Engineer: This site on a CoA-binding protein from Bacillota sets exposed leucines and an alanine among charges of both signs. How does a nanobody cover the nonpolar patch while satisfying its polar neighbours?

The target is: MNKDLFLALNHWAVVGDVLNPEKFAYKIVQKLLRKGYEVSRVHPRGGDGVYVSLKDLPKQPDVLCLVINPKTGLEYVTEAAGLGVTHAWLQPGADAEEVVKHCQGLGMQVVQSCVLVELGLREKAEESRE

The starting nanobody is: QVQLVESGGGLVQAGGSLRLSCAASGRTDNIYAYGWFRQAPGKEREFVAVVLRSSGDTDYAHSVKGRFTISRDNAKNTVYLQMNSLKPEDTAVYYCAVRDKNRRGIFKTYWGQGTQVTVSS

Predicted complex (target, then binder):
Amino acid sequence: MNKDLFLALNHWAVVGDVLNPEKFAYKIVQKLLRKGYEVSRVHPRGGDGVYVSLKDLPKQPDVLCLVINPKTGLEYVTEAAGLGVTHAWLQPGADAEEVVKHCQGLGMQVVQSCVLVELGLREKAEESRE
Amino acid sequence: QVQLVESGGGLVQAGGSLRLSCAASGRTDNIYAYGWFRQAPGKEREFVAVVLRSSGDTDYAHSVKGRFTISRDNAKNTVYLQMNSLKPEDTAVYYCAVRDKNRRGIFKTYWGQGTQVTVSS
């Protein structure tokens, strides 16, 4: 799947432990914000500034970014597809085969990669060409 | 600073076609991608289509795939949305979007004012 098509989309919903600075979900949110993306924080238990459900977001996300266990991820994929979300980015650990197949069965485009790695590689490539 | 001028909206009967255009002007040398979004009454703005400026690669919302075609003309800094087999469910304000990316990979999005598309049954 073309990762650059995903990275061209503005609003990302990041599902995971988004308030813990030691977790990848937190780091992904911070990197996306620093790179100019609009980010919504999502977790099943909620939290300060953290939504439980995608339907409660003030704007529909363009990309569902999963940084959470596959069982919970399946539930968010189902909800996202029902809202018309068509792009799912599955981080390592969230990208179990059943989650990938569920996304694809619902007509969603899927990327299996690390957002931090992909943005970092593109940043390095720009610096090298200078 | 990118300015966007949209055109092509209007009223059309179900099964008909419309072609939307959006011309970008100003500082256009860093345009990374063009997009179309739409917002129906009482609903949130949703993704419709995206095209990468350089490669021409495209992607679509499931609800419009096979009926809508996004394209761009790099010489004119213009993006198009060809909408065929229109349905009443396609009724919305359609927004052009431009994703600008600087050398450090920081994105900025510019939005058009929107153009109304109304599909009567």

Analyst: Every structure and outcome here is computed, with nothing measured experimentally. Numbering is sequential along each chain. Initially, binder Phe47, Val50 and Leu52 cover target Leu5 and Leu9, while CDR3 runs past target Asn10 and Lys35. Each trial modifies the baseline, the best design so far.

Engineer: With binder Arg99 to Trp and Lys101 to Tyr, is less affinity retained?

Analyst: Yes, far less is predicted. In CDR3, Arg99 hydrogen-bonds to target Asn10 and the Ala8 backbone, while Lys101 only grazes target Arg122. Tryptophan probably cannot reproduce those bonds, but no reliable pose emerges to check.

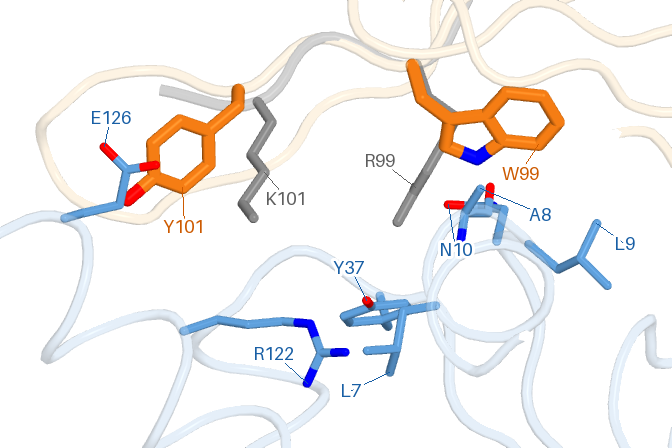
Arg99 to Trp and Lys101 to Tyr, overlaid on the earlier pose near target Ala8, Asn10 and Arg122, with old side chains gray, new ones orange and target residues blue. Only one of the repeated predictions is pictured each time, with dashes for its possible hydrogen bonds; the text follows the consensus of the predictions, so the two can differ.

Engineer: Would Leu52 to Met with Thr58 to Ser improve our hit?

Analyst: No, it is a predicted setback. In CDR2, Leu52 rests against target Asp4 and Leu5, and Thr58 brushes Leu5. Flexible methionine may fit less snugly than branched leucine, though the variant's placement is uncertain.

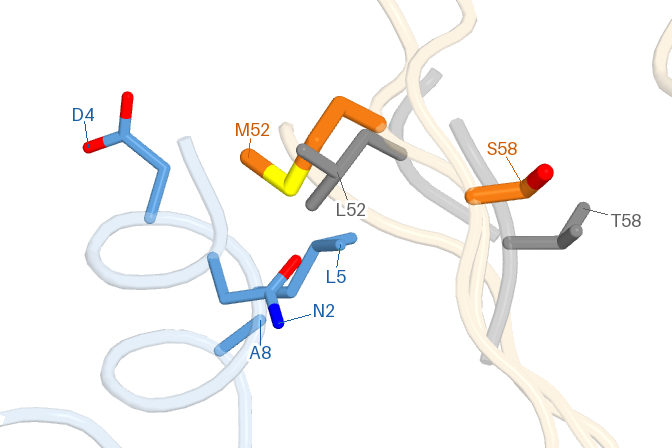
Leu52 to Met and Thr58 to Ser beside target Asp4 and Leu5.

Engineer: Is Leu52 to Ser with Phe107 to Arg worse at binding?

Analyst: Yes, far worse in the prediction. Serine shrinks the leucine's nonpolar surface, and arginine replaces a CDR3 ring lying against target Tyr37. Either loss could matter; the new contacts are unresolved.

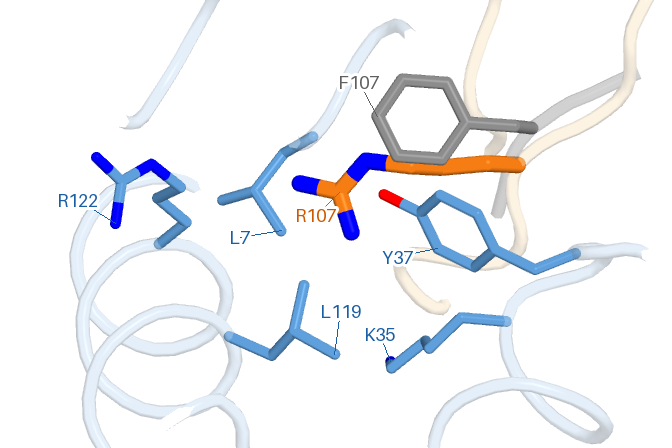
Phe107 to Arg near target Lys35, Tyr37 and Leu119.

Engineer: Can Lys101 to Leu, Asn102 to Asp and Phe107 to Tyr out-bind the baseline?

Analyst: Yes, by a large predicted margin, and all three carry forward. Leu101 settles against target Glu126, which Asp102 just reaches. Tyr107 keeps the backbone hydrogen bond to target Lys35 and the Tyr37 contact, and adds Leu119. Framework Glu44 also meets target Lys59. Broader packing plausibly helps, but no single substitution can take the credit.

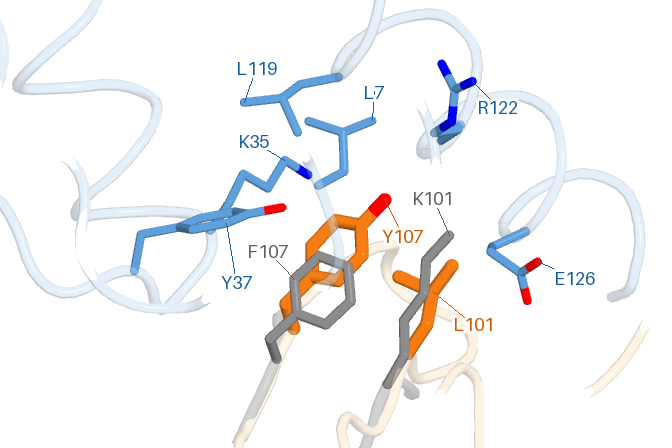
Phe107 to Tyr and Lys101 to Leu with target Tyr37, Leu119 and Glu126.

Engineer: Do Tyr32 to Ala, Asp102 to Ser and Gly105 to Arg leave less affinity than this new baseline?

Analyst: Yes, much less is expected. Tyr32 in CDR1 hydrogen-bonds to target Asp4 and covers Asp4 and Ala8; alanine removes its ring. Asp102 and Gly105 make only glancing contacts, though arginine could strain a loop shaped around glycine. Without a dependable pose, the cause stays open.

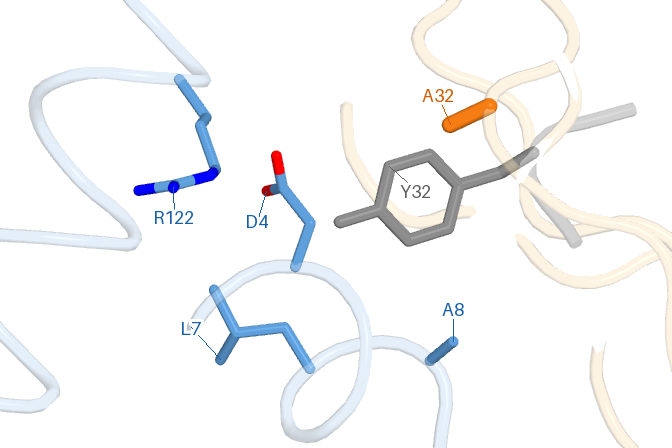
Tyr32 to Ala beside target Asp4 and Ala8.

Engineer: Would adopting Asp29 to Ser, Asp100 to Glu and Leu101 to Glu be an improvement?

Analyst: No, a computed setback. Positions 29 and 100 have no stable target contact before or after. Glu101 gains a salt bridge to target Lys35 but sits near Glu126, and that repulsion may outweigh the gain. Binder Tyr32 also loses its hold on target Asp4, and Arg99 its packing against target Asn10.

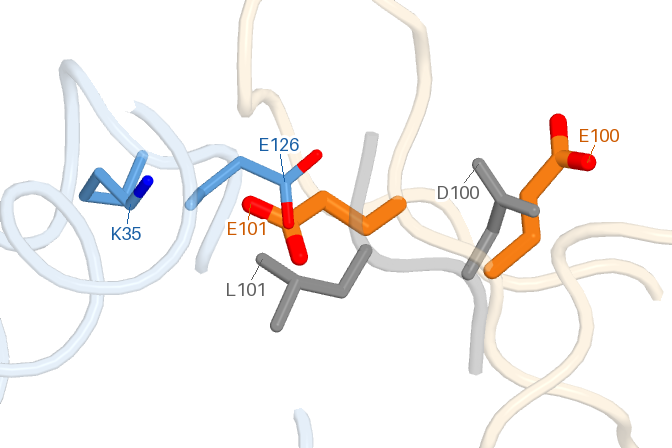
Leu101 to Glu and Asp100 to Glu with target Lys35 and Glu126.

Engineer: Is binding worse with Arg103 to Asn and Ile106 to His?

Analyst: Yes, much worse, as modelled. In CDR3, Arg103 skims target Glu126, Glu127 and Glu130, while Ile106 leans on target Lys35. Losing a positive charge near those acids, or the nonpolar contact, could explain it, but the variant cannot be placed reliably.

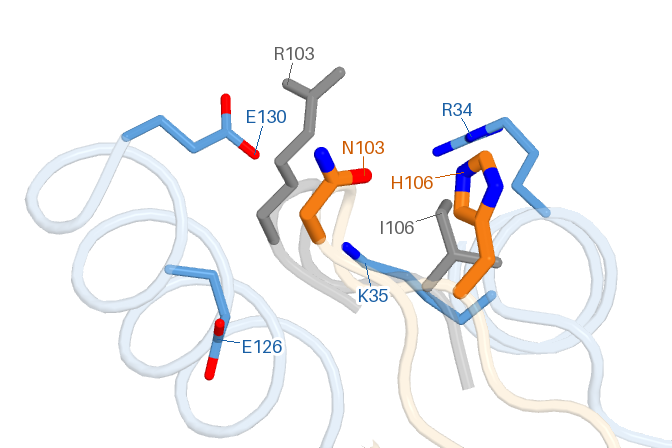
Arg103 to Asn and Ile106 to His near target Lys35, Glu126 and Glu130.

Engineer: Can Tyr32 to Ser, Asp102 to Ser and Tyr107 to Phe beat the baseline?

Analyst: No, predicted binding falls far short. The binder gives up the ring over target Asp4 and Ala8, the aspartate grazing Glu126, and the hydroxyl that may help it reach Leu119. No clear pose separates these effects.

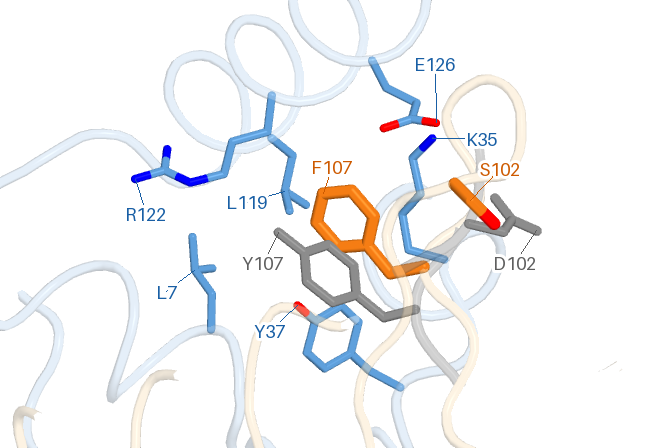
Tyr107 to Phe and Asp102 to Ser with target Tyr37, Leu119 and Glu126.

Engineer: Does affinity drop with Tyr32 to His, Asp57 to Trp and Leu101 to Tyr?

Analyst: Yes, computed affinity drops sharply. Histidine offers target Ala8 a smaller, more polar ring, tryptophan replaces a CDR2 hydrogen-bond partner of target Asn2, and tyrosine adds bulk near target Glu126. Poor fit is plausible, although the resulting geometry is unsettled.

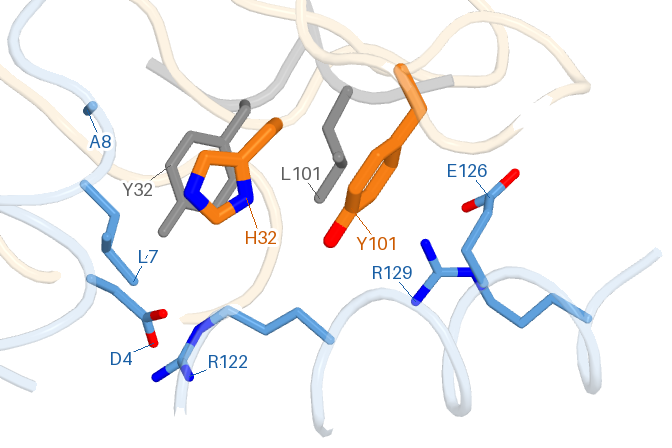
Tyr32 to His and Leu101 to Tyr near target Asp4, Ala8 and Glu126.

Engineer: Would switching to a variant with Arg103 to Trp and Ile106 to Val help?

Analyst: No, it is a large predicted setback. The charge near the target's glutamates goes again, and valine offers target Lys35 less surface. With no trustworthy pose, and these positions changing together both times, either could be responsible.

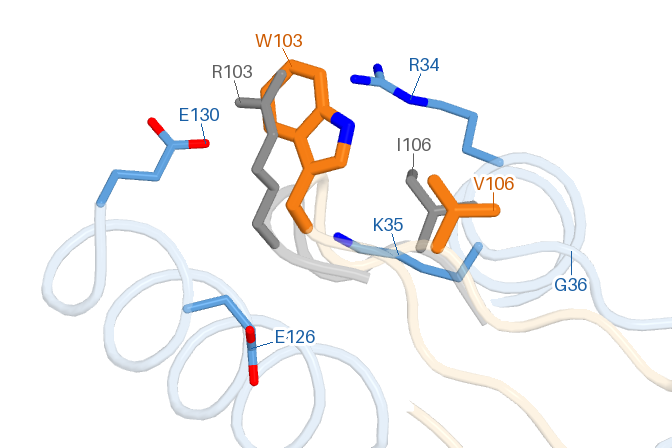
Arg103 to Trp and Ile106 to Val beside target Lys35, Glu126 and Glu130.

Engineer: Does Arg99 to Met with Tyr107 to Glu make a worse binder?

Analyst: Yes, a far worse one by prediction. Both original residues press against target Tyr37, with Arg99 also bonding to Asn10 and Tyr107 to the Lys35 backbone. Neither replacement keeps a lasting contact, and the nanobody sits differently, suggesting that the pair helps anchor CDR3.

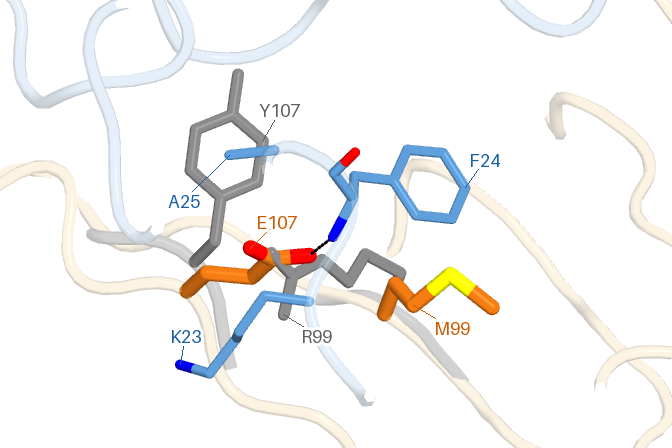
Tyr107 to Glu and Arg99 to Met, with the old binder overlaid on the new pose near target Lys23, Phe24 and Ala25.

Engineer: Can Tyr32 to Phe with Arg53 to Lys out-bind the baseline?

Analyst: Yes, it is predicted to, and both substitutions are kept. Phe32 still covers target Asp4 and Ala8 without the hydrogen bond, so the hydroxyl appears dispensable. Position 53 in CDR2 makes no persistent contact either way. The contacts alone do not explain the gain.

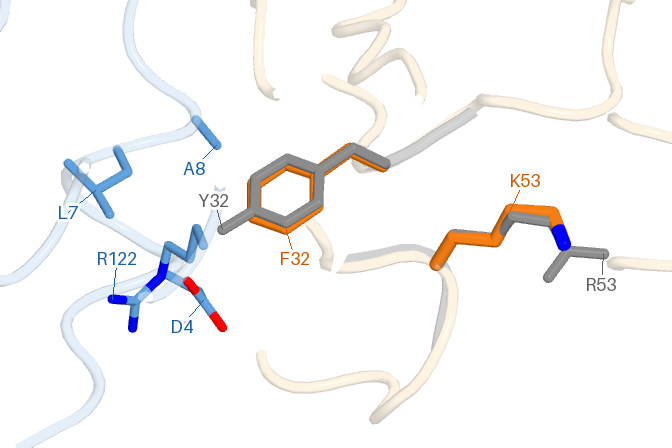
Tyr32 to Phe and Arg53 to Lys with target Asp4 and Ala8.

Engineer: Does Thr58 to Ser with Leu101 to Arg retain less affinity?

Analyst: No, it is expected to hold more, and becomes the baseline. Arg101 keeps the packing against target Glu126 and adds a salt bridge to it, while also lying against target Arg122 despite their like charges. Ser58 brushes target Leu5 as threonine does. Framework His62 gains contacts with target Thr86 and Gly107. Since the starting lysine forms no such bridge, arginine's reach and shape may matter alongside charge.

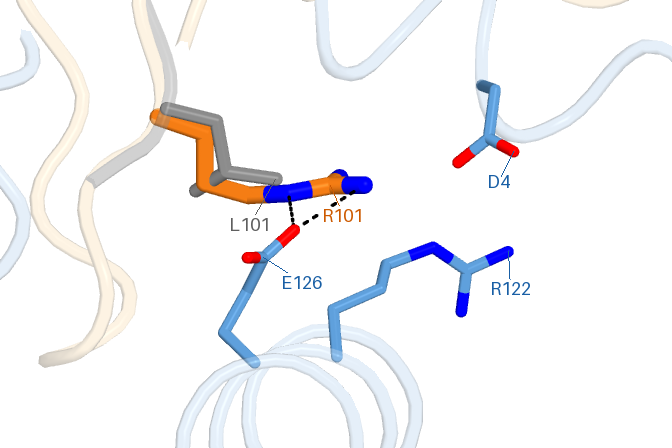
Leu101 to Arg near target Arg122 and Glu126.

Engineer: Would Leu52 to Tyr with Arg103 to Ala improve on that?

Analyst: No, the modelled setback is large. Tyrosine may crowd target Asp4 and Leu5, where leucine fits. In this baseline, Arg103 hydrogen-bonds to the backbones of target Glu127 and Arg129, and alanine could keep only bonds made through its own backbone. The variant's pose is too uncertain to confirm either explanation.

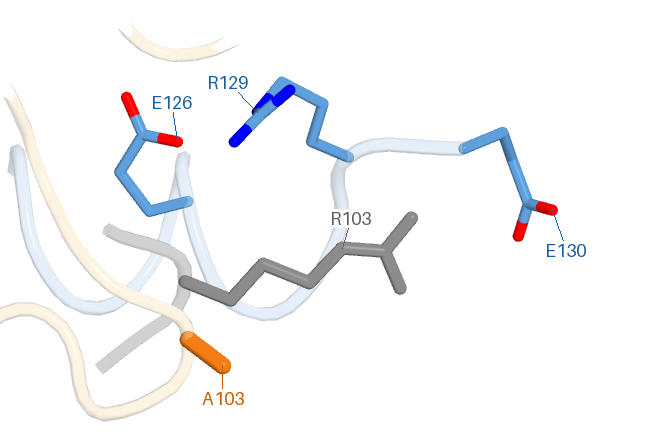
Arg103 to Ala, overlaid on the earlier pose near target Glu126, Arg129 and Glu130.

Engineer: Is Arg99 to Tyr with Tyr107 to Val worse at binding?

Analyst: Yes, it is predicted to be worse. Tyr99 touches target Ala8 and Leu9 but lacks arginine's hydrogen bonds. Val107 keeps the backbone bond to target Lys35 and meets Gly36 and Tyr37, yet misses Leu119. The Arg101 salt bridge also disappears, and new packing by binder Phe37 and Val50 apparently fails to compensate.

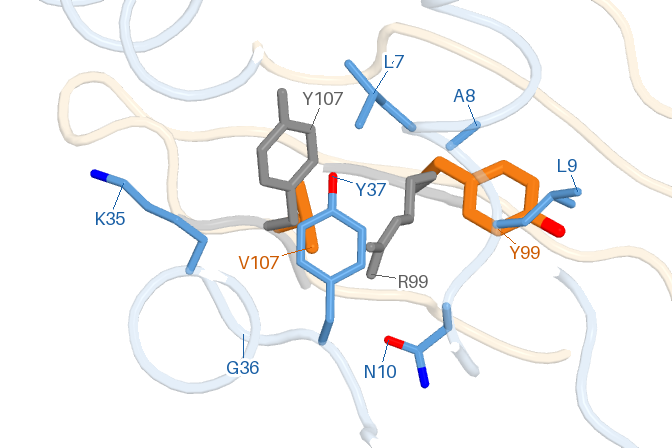
Tyr107 to Val and Arg99 to Tyr with target Ala8, Asn10, Lys35 and Tyr37.

Engineer: Which design is best overall?

Analyst: The one carrying Tyr32 to Phe, Arg53 to Lys, Thr58 to Ser, Lys101 to Arg, Asn102 to Asp and Phe107 to Tyr. It is predicted to bind far better than the start, with a confidently modelled interface.

Its sequence is: QVQLVESGGGLVQAGGSLRLSCAASGRTDNIFAYGWFRQAPGKEREFVAVVLKSSGDSDYAHSVKGRFTISRDNAKNTVYLQMNSLKPEDTAVYYCAVRDRDRRGIYKTYWGQGTQVTVSS

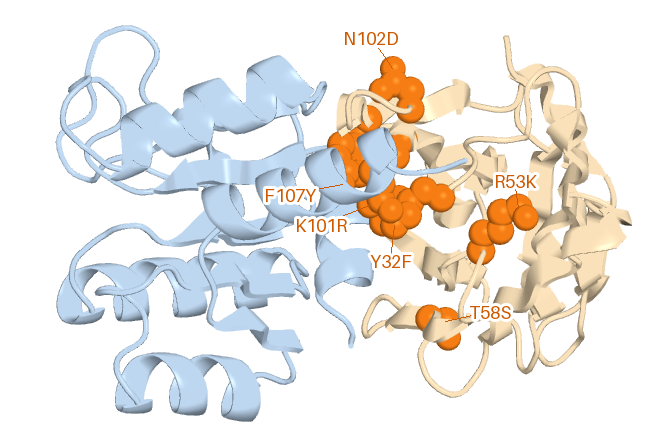
The whole final complex, with the target pale blue, the binder pale orange and side chains that differ from the start as orange spheres.

Engineer: So what does this target want from a binder?

Analyst: The predictions favor nonpolar cover over target Leu5, Ala8 and Leu9, supplied by binder Phe32, Leu52 and the unvaried Phe47 and Val50. In CDR3, they favor Arg99 bonding to target Ala8 and Asn10, Arg101 pairing with target Glu126, Arg103 beside the target's acidic tail, Ile106 against target Lys35, and Tyr107 spanning target Tyr37 and Leu119.

They disfavor small or more polar residues at binder position 32, an acid at 101, losing the ring at 107, and replacing Leu52, Arg99 or the Arg103 and Ile106 pair. Because the substitutions come in groups, each individual preference remains an inference.